Nanobody variants against a multidrug resistance operon repressor

The binder, a 125-residue nanobody, covered a helical surface of the multidrug resistance operon repressor from Desulfovibrionaceae. That surface combined aromatic and aliphatic side chains with several glutamates, an arginine and other polar residues. All structures and outcomes here were computed, and none was checked by experiment.

Target sequence: MNNKEETIKYMTGRLIRIINKHLRIEEQPIPISEGVELTSSEVHCLQAIGLNEGTNLKSIASVMGVSKSAVSQMVSKLEKKKLVRKDRALDNNKEFLAFLTDSGWEAFNIHQEFHERHMHNLLGRLDEFSDPQIASASAILAVVETVVDERMSEIFSRLK

Starting nanobody, numbered sequentially and not by an antibody scheme: QVQLQESGGGLVQPGGSLRLSCAASGFTFGKYSMSWVRQAPGEGREWVSYILGLGGVTYYADSVKGRFTIARDNVKNTLYLLMDSLKSDDTAVYYCARALRYPWAPKFKLFVTVWGQGTQVTVSS

Predicted complex (target, then binder):
Amino acid sequence: MNNKEETIKYMTGRLIRIINKHLRIEEQPIPISEGVELTSSEVHCLQAIGLNEGTNLKSIASVMGVSKSAVSQMVSKLEKKKLVRKDRALDNNKEFLAFLTDSGWEAFNIHQEFHERHMHNLLGRLDEFSDPQIASASAILAVVETVVDERMSEIFSRLK
Amino acid sequence: QVQLQESGGGLVQPGGSLRLSCAASGFTFGKYSMSWVRQAPGEGREWVSYILGLGGVTYYADSVKGRFTIARDNVKNTLYLLMDSLKSDDTAVYYCARALRYPWAPKFKLFVTVWGQGTQVTVSS
């Protein structure tokens, strides 16, 4: 029995559990203010609009890596929640430019602080490890990512 | 209408201390992260410190860690930078900024939504 192989199998099981826990977190509604909740996708759309204010929905979709139709649906939901507003482009009556409202900026900041707080906690928990230990872990994860990228390329590049 | 006004700059000797203040108006101060950013003569702007809206989580550039302290008073809508053990390299215009950290950047990087006008700090004997 190979101790290294057993350790790698244990690590793989832990990685899968971490991914599953992250997915469960992503499924939970994110409370923003009294009576207002967002899905994780809606929050990511809100962020993309805030970082790229005054751009069209196609460009937001490109930044997010999703279809324009998906962004349009998310923007409509955010607009109904009064977090986003749309204005018509000066040179295209059918094109809308997206902006955050004041409430939209507040929602963006609430979510940002939530994630910064959790990242700060993680950094504190990992501070006990030396630079070489962190570098080794990073190198191992890079190999795992390469293997996954190769599998994705084989599977998804054929679905064009 | 959104305004940030810095004060407290001036001339100080090496090893000295200074407290910068930034009065915020026109927005709900406690709901926004804030930063101090400085610009030395002939150089680009460099982030100095960052604090979350409720306070409690703070970040510092390596060049000031252990010497500077960022703080906020959400009742008075005021941001502070307490600077101790000042060096000539700390000479710069210091800007108060309403800013957000880029959530996906591998190194600390700020997206500034509002800039203050700046206050000069000069460390010279």

In the starting model, the binder's CDR1 loop lay against target Trp105, Glu106 and Asn109, and CDR2 covered the stretch from Glu113 to His120. CDR3 reached from target Leu51 and Trp105 across to Glu116. Each variant was built on, and compared with, the best design up to that point, called the reference.

Variant 1 put tyrosine in place of Lys31 in CDR1. Once this change was made, the binder was predicted to grip the target more loosely than the reference did. The lysine had rested against target Glu106 and formed a salt bridge with it, whereas the tyrosine variant could not be placed reliably. Losing a positive charge beside the glutamate was a likely cause, and Lys31 stayed.

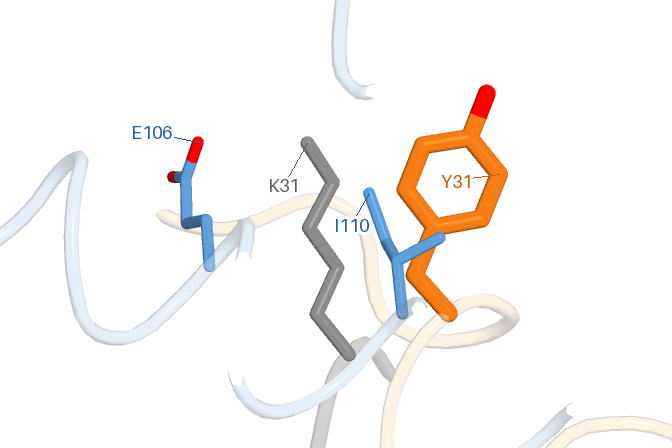
Tyrosine in place of Lys31 near target Glu106 and Ile110, with the old side chain gray, the new one orange and target residues blue. Only one of the repeated predictions is pictured each time, with dashes for its possible hydrogen bonds; a bond that most other predictions lack is treated as absent in the text.

Variant 2 tried tryptophan in place of Tyr32 in CDR1, and modelled binding held steady. The larger ring lay against target Trp105, Glu106 and Asn109, as the tyrosine had, while a backbone hydrogen bond between binder Arg101 and target Gln112 disappeared. The site seemed to accept a bigger aromatic group without net benefit, so the reference was unchanged.

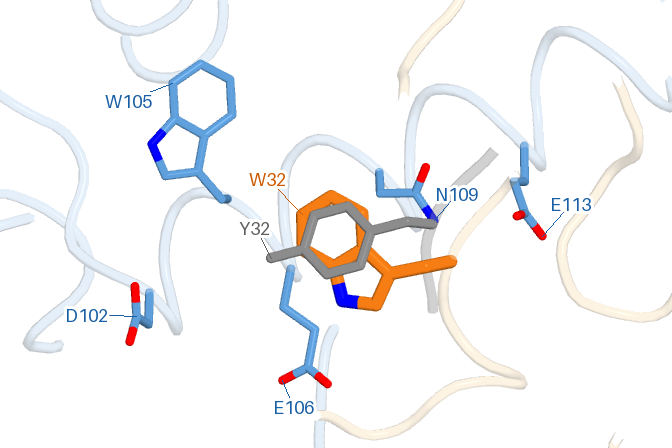
Tryptophan in place of Tyr32, with target Trp105, Glu106 and Asn109 among the residues shown.

Variant 3 combined arginine in place of Ser33 in CDR1 with histidine in place of Tyr59 in CDR2. Against the reference, predicted binding was weaker. Ser33 had only grazed target Asn109 and Glu113, and Tyr59 had formed a hydrogen bond to target Glu116. No dependable pose emerged for the variant. Arginine may have been too bulky, or histidine too short to reach the glutamate, but the effects could not be separated. Neither change was kept.

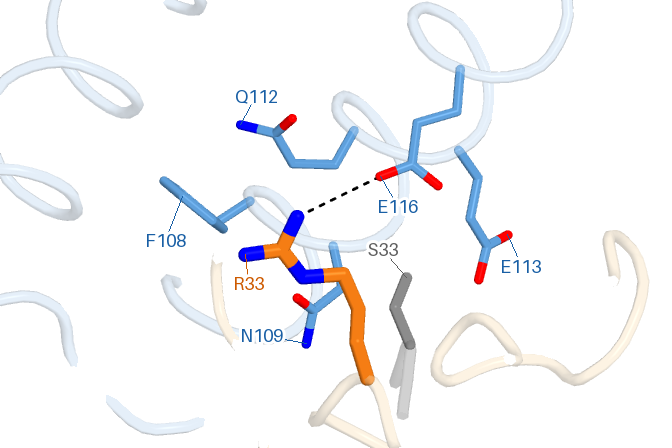
Arginine in place of Ser33, with target Phe108, Asn109, Gln112, Glu113 and Glu116.

Variant 4 altered CDR3 with threonine in place of Arg101, and the binder's computed grip loosened. The arginine had made a salt bridge with target Glu116 and a backbone hydrogen bond to target Gln112. With threonine, the binder's position was uncertain. A short, neutral side chain cannot replace that charge pairing, which probably explained the decline. Arg101 was retained.

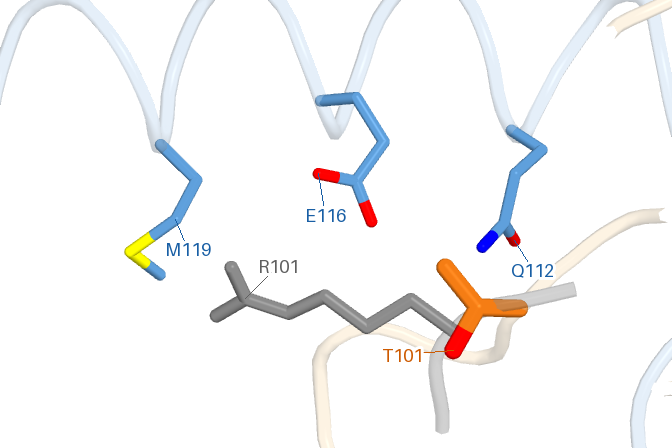
Threonine in place of Arg101, with target Gln112, Glu116 and Met119.

With isoleucine in place of Val57 in CDR2, variant 5 came out stronger in predicted binding than the reference. Both side chains sat against target Arg117 and His120. Isoleucine keeps valine's branch next to the backbone and adds one carbon, so it may have filled the same space more fully. This variant became the reference.

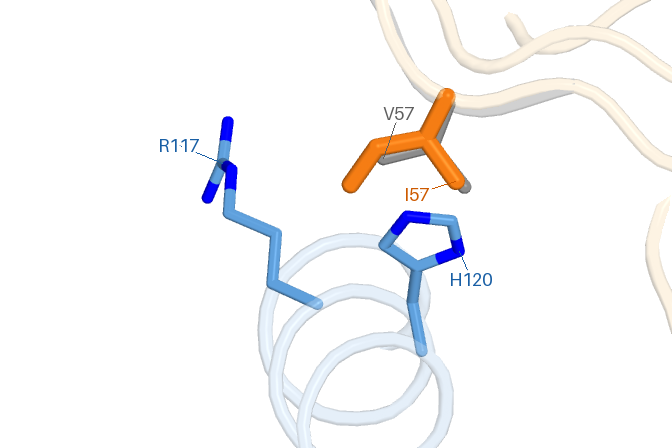
Isoleucine in place of Val57, beside target Arg117 and His120.

Variant 6 put serine in place of Trp104 in CDR3. After this change, the binder was expected to hold the target less tightly than the reference. The tryptophan had only brushed target Leu51, and the serine variant had no well-defined placement. So light a contact did not explain the loss, although the large ring may have helped to shape the loop. The change was dropped.

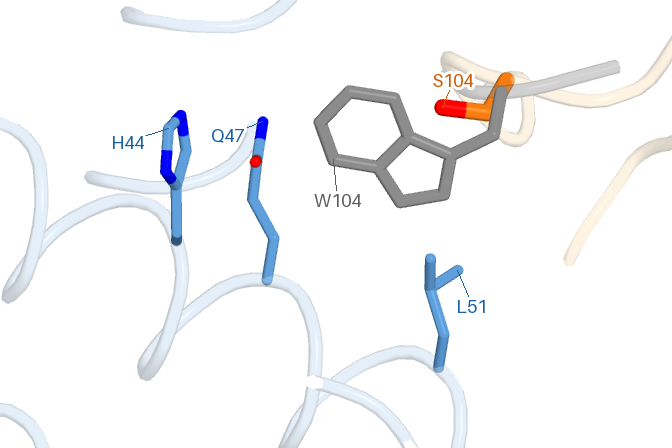
Serine in place of Trp104, with target His44, Gln47 and Leu51.

Variant 7 tried methionine in place of Ile57 in CDR2, and modelled binding fell. Isoleucine had nestled against target Arg117 and His120, but no contacts could be assigned with confidence for methionine. Since both valine and isoleucine ranked above it, a compact, branched side chain appeared to suit this spot better than a long, flexible one. Ile57 stayed.

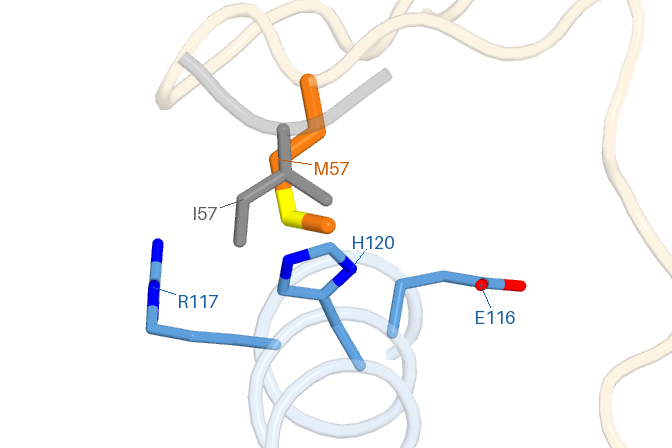
Methionine in place of Ile57, with target Glu116, Arg117 and His120.

Variant 8 carried arginine in place of Leu52 in CDR2. Compared with the reference, it was predicted to bind far more weakly. Leucine had lain across target Glu113, Glu116 and Arg117, and the arginine variant found no convincing pose. Nearby glutamates might seem to invite a positive charge, but charged side chains also have hydrocarbon stems against which a leucine can pack. Arginine may have disrupted that fit or been repelled by target Arg117. Leu52 was kept.

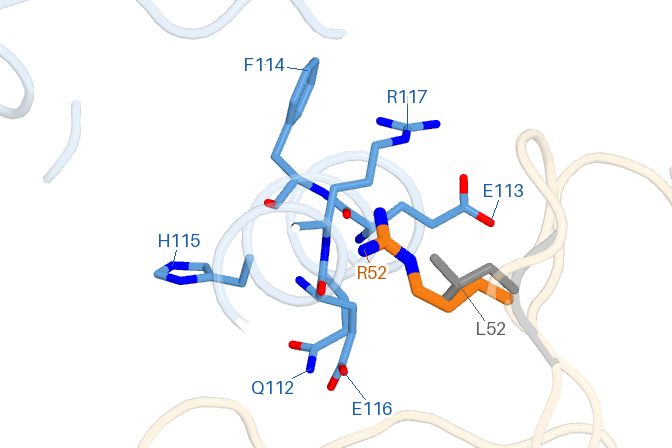
Arginine in place of Leu52, laid onto the earlier design's pose, with target residues Gln112 through Arg117.

Variant 9 altered CDR1 with phenylalanine in place of Tyr32, and the computed grip tightened. The ring still met target Trp105, Glu106 and Asn109, and neighboring binder Ser33 gained a hydrogen bond to Asn109. Tyrosine, tryptophan and phenylalanine had all reached the same partners, so the smallest of them may simply have let the loop settle better. Phe32 joined Ile57 in the reference.

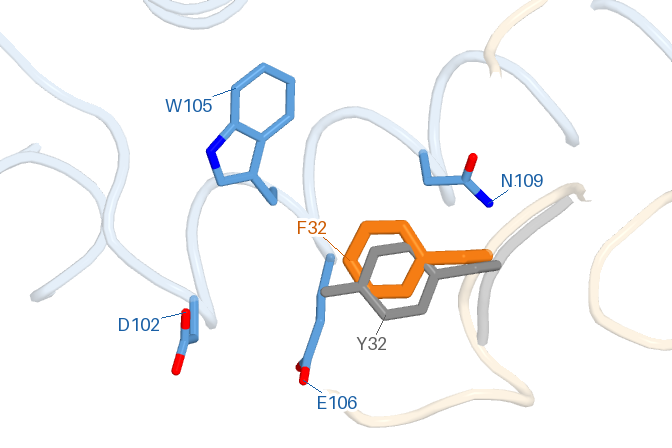
Phenylalanine in place of Tyr32, with target Asp102, Trp105, Glu106 and Asn109.

With arginine in place of Leu52, now on the Phe32 background, variant 10 came out far weaker than the reference in predicted binding. The leucine's packing against target Glu113, Glu116 and Arg117 again gave way to an unresolved pose. The repeat suggested a problem local to position 52 that the CDR1 change could not offset, and the reference stood.

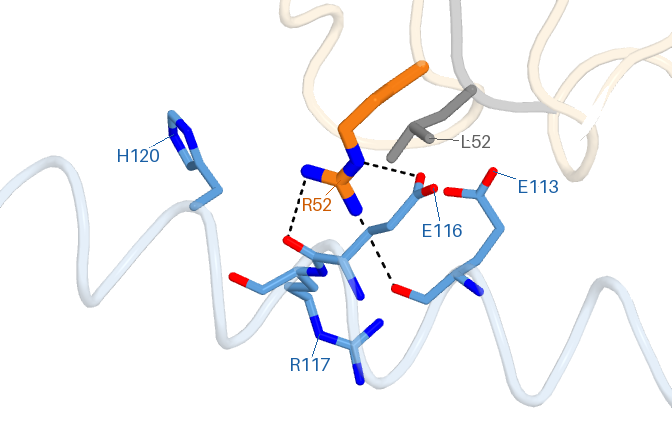
Arginine in place of Leu52, with target Glu113, Glu116, Arg117 and His120.

Variant 11 put serine in place of Gly53 in CDR2 and asparagine in place of Tyr102 in CDR3. Once both changes were made, the binder was predicted to grip more tightly than the reference. Ser53 kept the backbone hydrogen bond to target Glu113 and added a bond through its hydroxyl, while binder Ser33 lost a side-chain hydrogen bond to that glutamate. Tyr102, which had touched target Leu51 at the start, had no consistent partner by this stage, and Asn102 only skimmed target Gln112. The new serine bond was a plausible contributor, but neither change was tested alone. Both were carried forward.

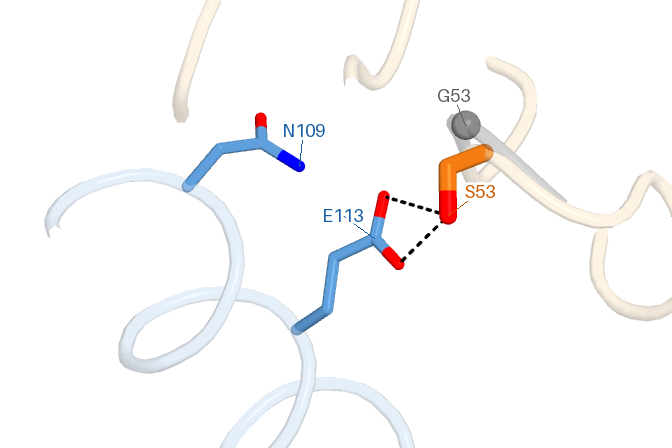
Serine in place of Gly53, with target Asn109 and Glu113.

Variant 12 tried tyrosine in place of Trp104 in CDR3, and modelled binding rose. In the current reference, the tryptophan lay against target His115, His118 and Met119, a different setting from its earlier one near Leu51. Tyrosine gave up His118, kept the packing with His115 and Met119, and added a hydrogen bond to His115. Binder Leu100 also gained contact with target Trp105 and lost it with Gln112. Given the serine result, a hydroxyl seemed useful here when carried on a ring that provided reach and packing. Tyr104 entered the reference.

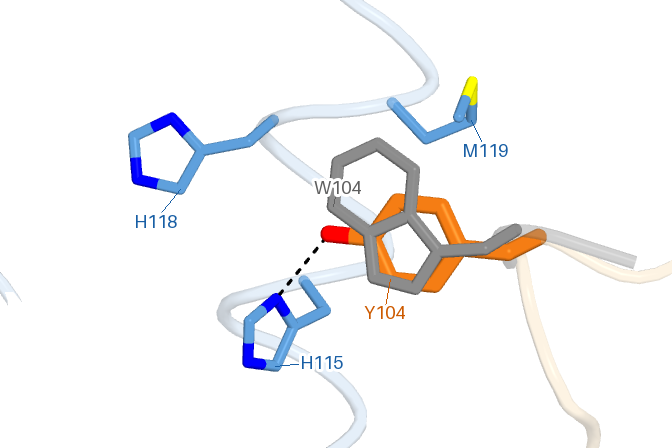
Tyrosine in place of Trp104, with target His115, His118 and Met119.

Variant 13 carried isoleucine in place of Arg101 in CDR3. Relative to the reference, predicted binding was weaker. Isoleucine still leaned on target Glu116 but could not form the salt bridge, and a new contact between binder Phe111 and target Gly50 did not make up the difference. Together with the threonine variant, this pointed to the value of arginine's charge and length. The change was discarded.

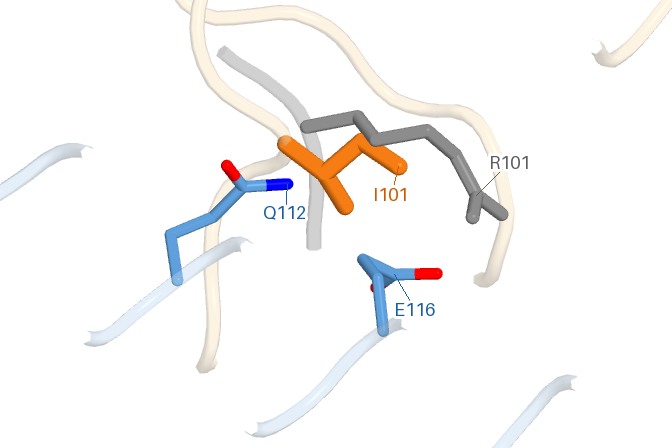
Isoleucine in place of Arg101, with target Gln112 and Glu116.

Variant 14 altered the binder with arginine in place of Thr28 in CDR1 and asparagine in place of Ala99 in CDR3. Its computed grip loosened greatly. Thr28 had formed a hydrogen bond to target Glu106, and Ala99 had made only marginal contact with target Asn109. Neither new residue could be positioned reliably against the target, and this pair alone did not show which did the harm. Neither was adopted.

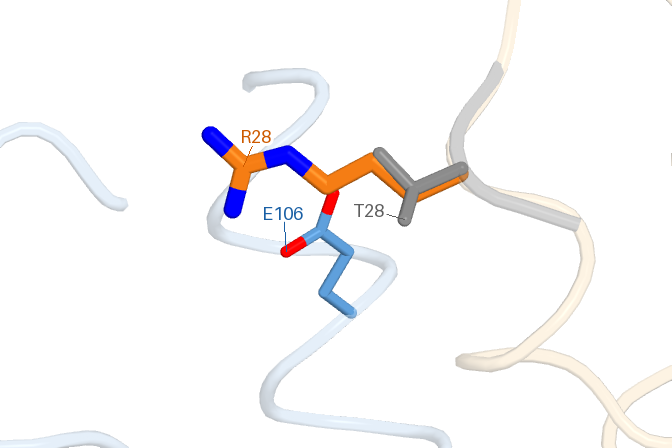
Arginine in place of Thr28, laid onto the earlier design's pose, with target Glu106.

With asparagine in place of Ala99 as its only change, variant 15 came out far weaker than the reference in predicted binding, again without a trustworthy pose. This change was therefore enough for a large loss, and the effect of Arg28 remained unknown. Alanine's faint contact with target Asn109 did not account for the result. A larger, polar side chain may have crowded the base of CDR3. Ala99 stayed.

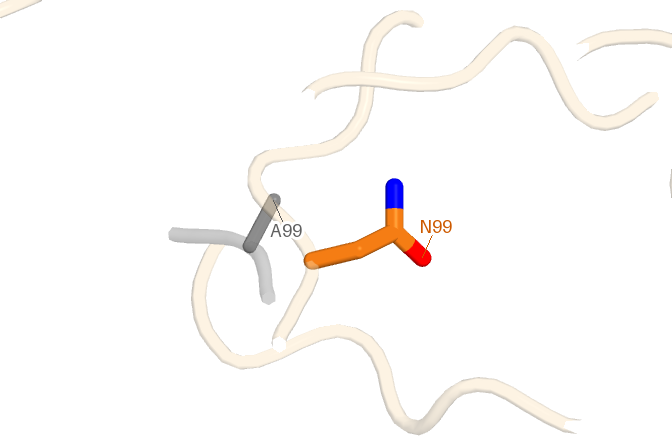
Asparagine in place of Ala99, with no target residue near enough to be drawn.

The best design overall was variant 12, which differed from the start by Phe32, Ser53, Ile57, Asn102 and Tyr104. Its predicted binding ranked far above that of the starting nanobody, although the interface was modelled with only moderate confidence.

Final sequence: QVQLQESGGGLVQPGGSLRLSCAASGFTFGKFSMSWVRQAPGEGREWVSYILSLGGITYYADSVKGRFTIARDNVKNTLYLLMDSLKSDDTAVYYCARALRNPYAPKFKLFVTVWGQGTQVTVSS

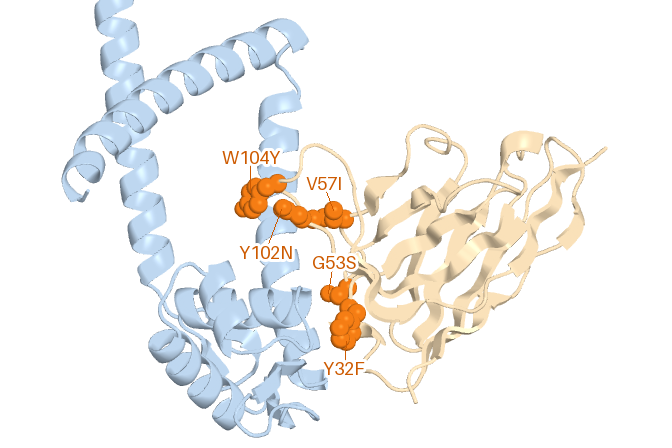
The whole final complex, with the target pale blue, the binder pale orange and the side chains that differ from the start as orange spheres.

Taken together, the predictions favored a binder that combined hydrophobic packing with well-placed polar partners for the target's glutamates. Binder Phe32, Leu100, Phe111 and Thr113 gathered around target Trp105, with phenylalanine preferred to tyrosine or tryptophan at position 32. Farther along the surface, the models favored leucine at binder position 52 against target Glu113 and Glu116, and branched isoleucine at 57 against Arg117 and His120. Binder Pro103 and Tyr104 covered target His115 and Met119, where tyrosine offered both a ring and a hydrogen bond.

On the polar side, target Glu106 was met by binder Thr28 and Lys31, target Asn109 by binder Ser33, and target Glu116 by binder Tyr59 and the salt bridge from Arg101. Binder Ser53 offered a hydroxyl to target Glu113, though it was tested only alongside Asn102. The predictions argued most strongly against arginine at binder position 52 and against asparagine in place of the small Ala99. They also disfavored the neutral replacements tried for Lys31 and Arg101, methionine at 57, serine at 104, and the pairing of Arg33 with His59.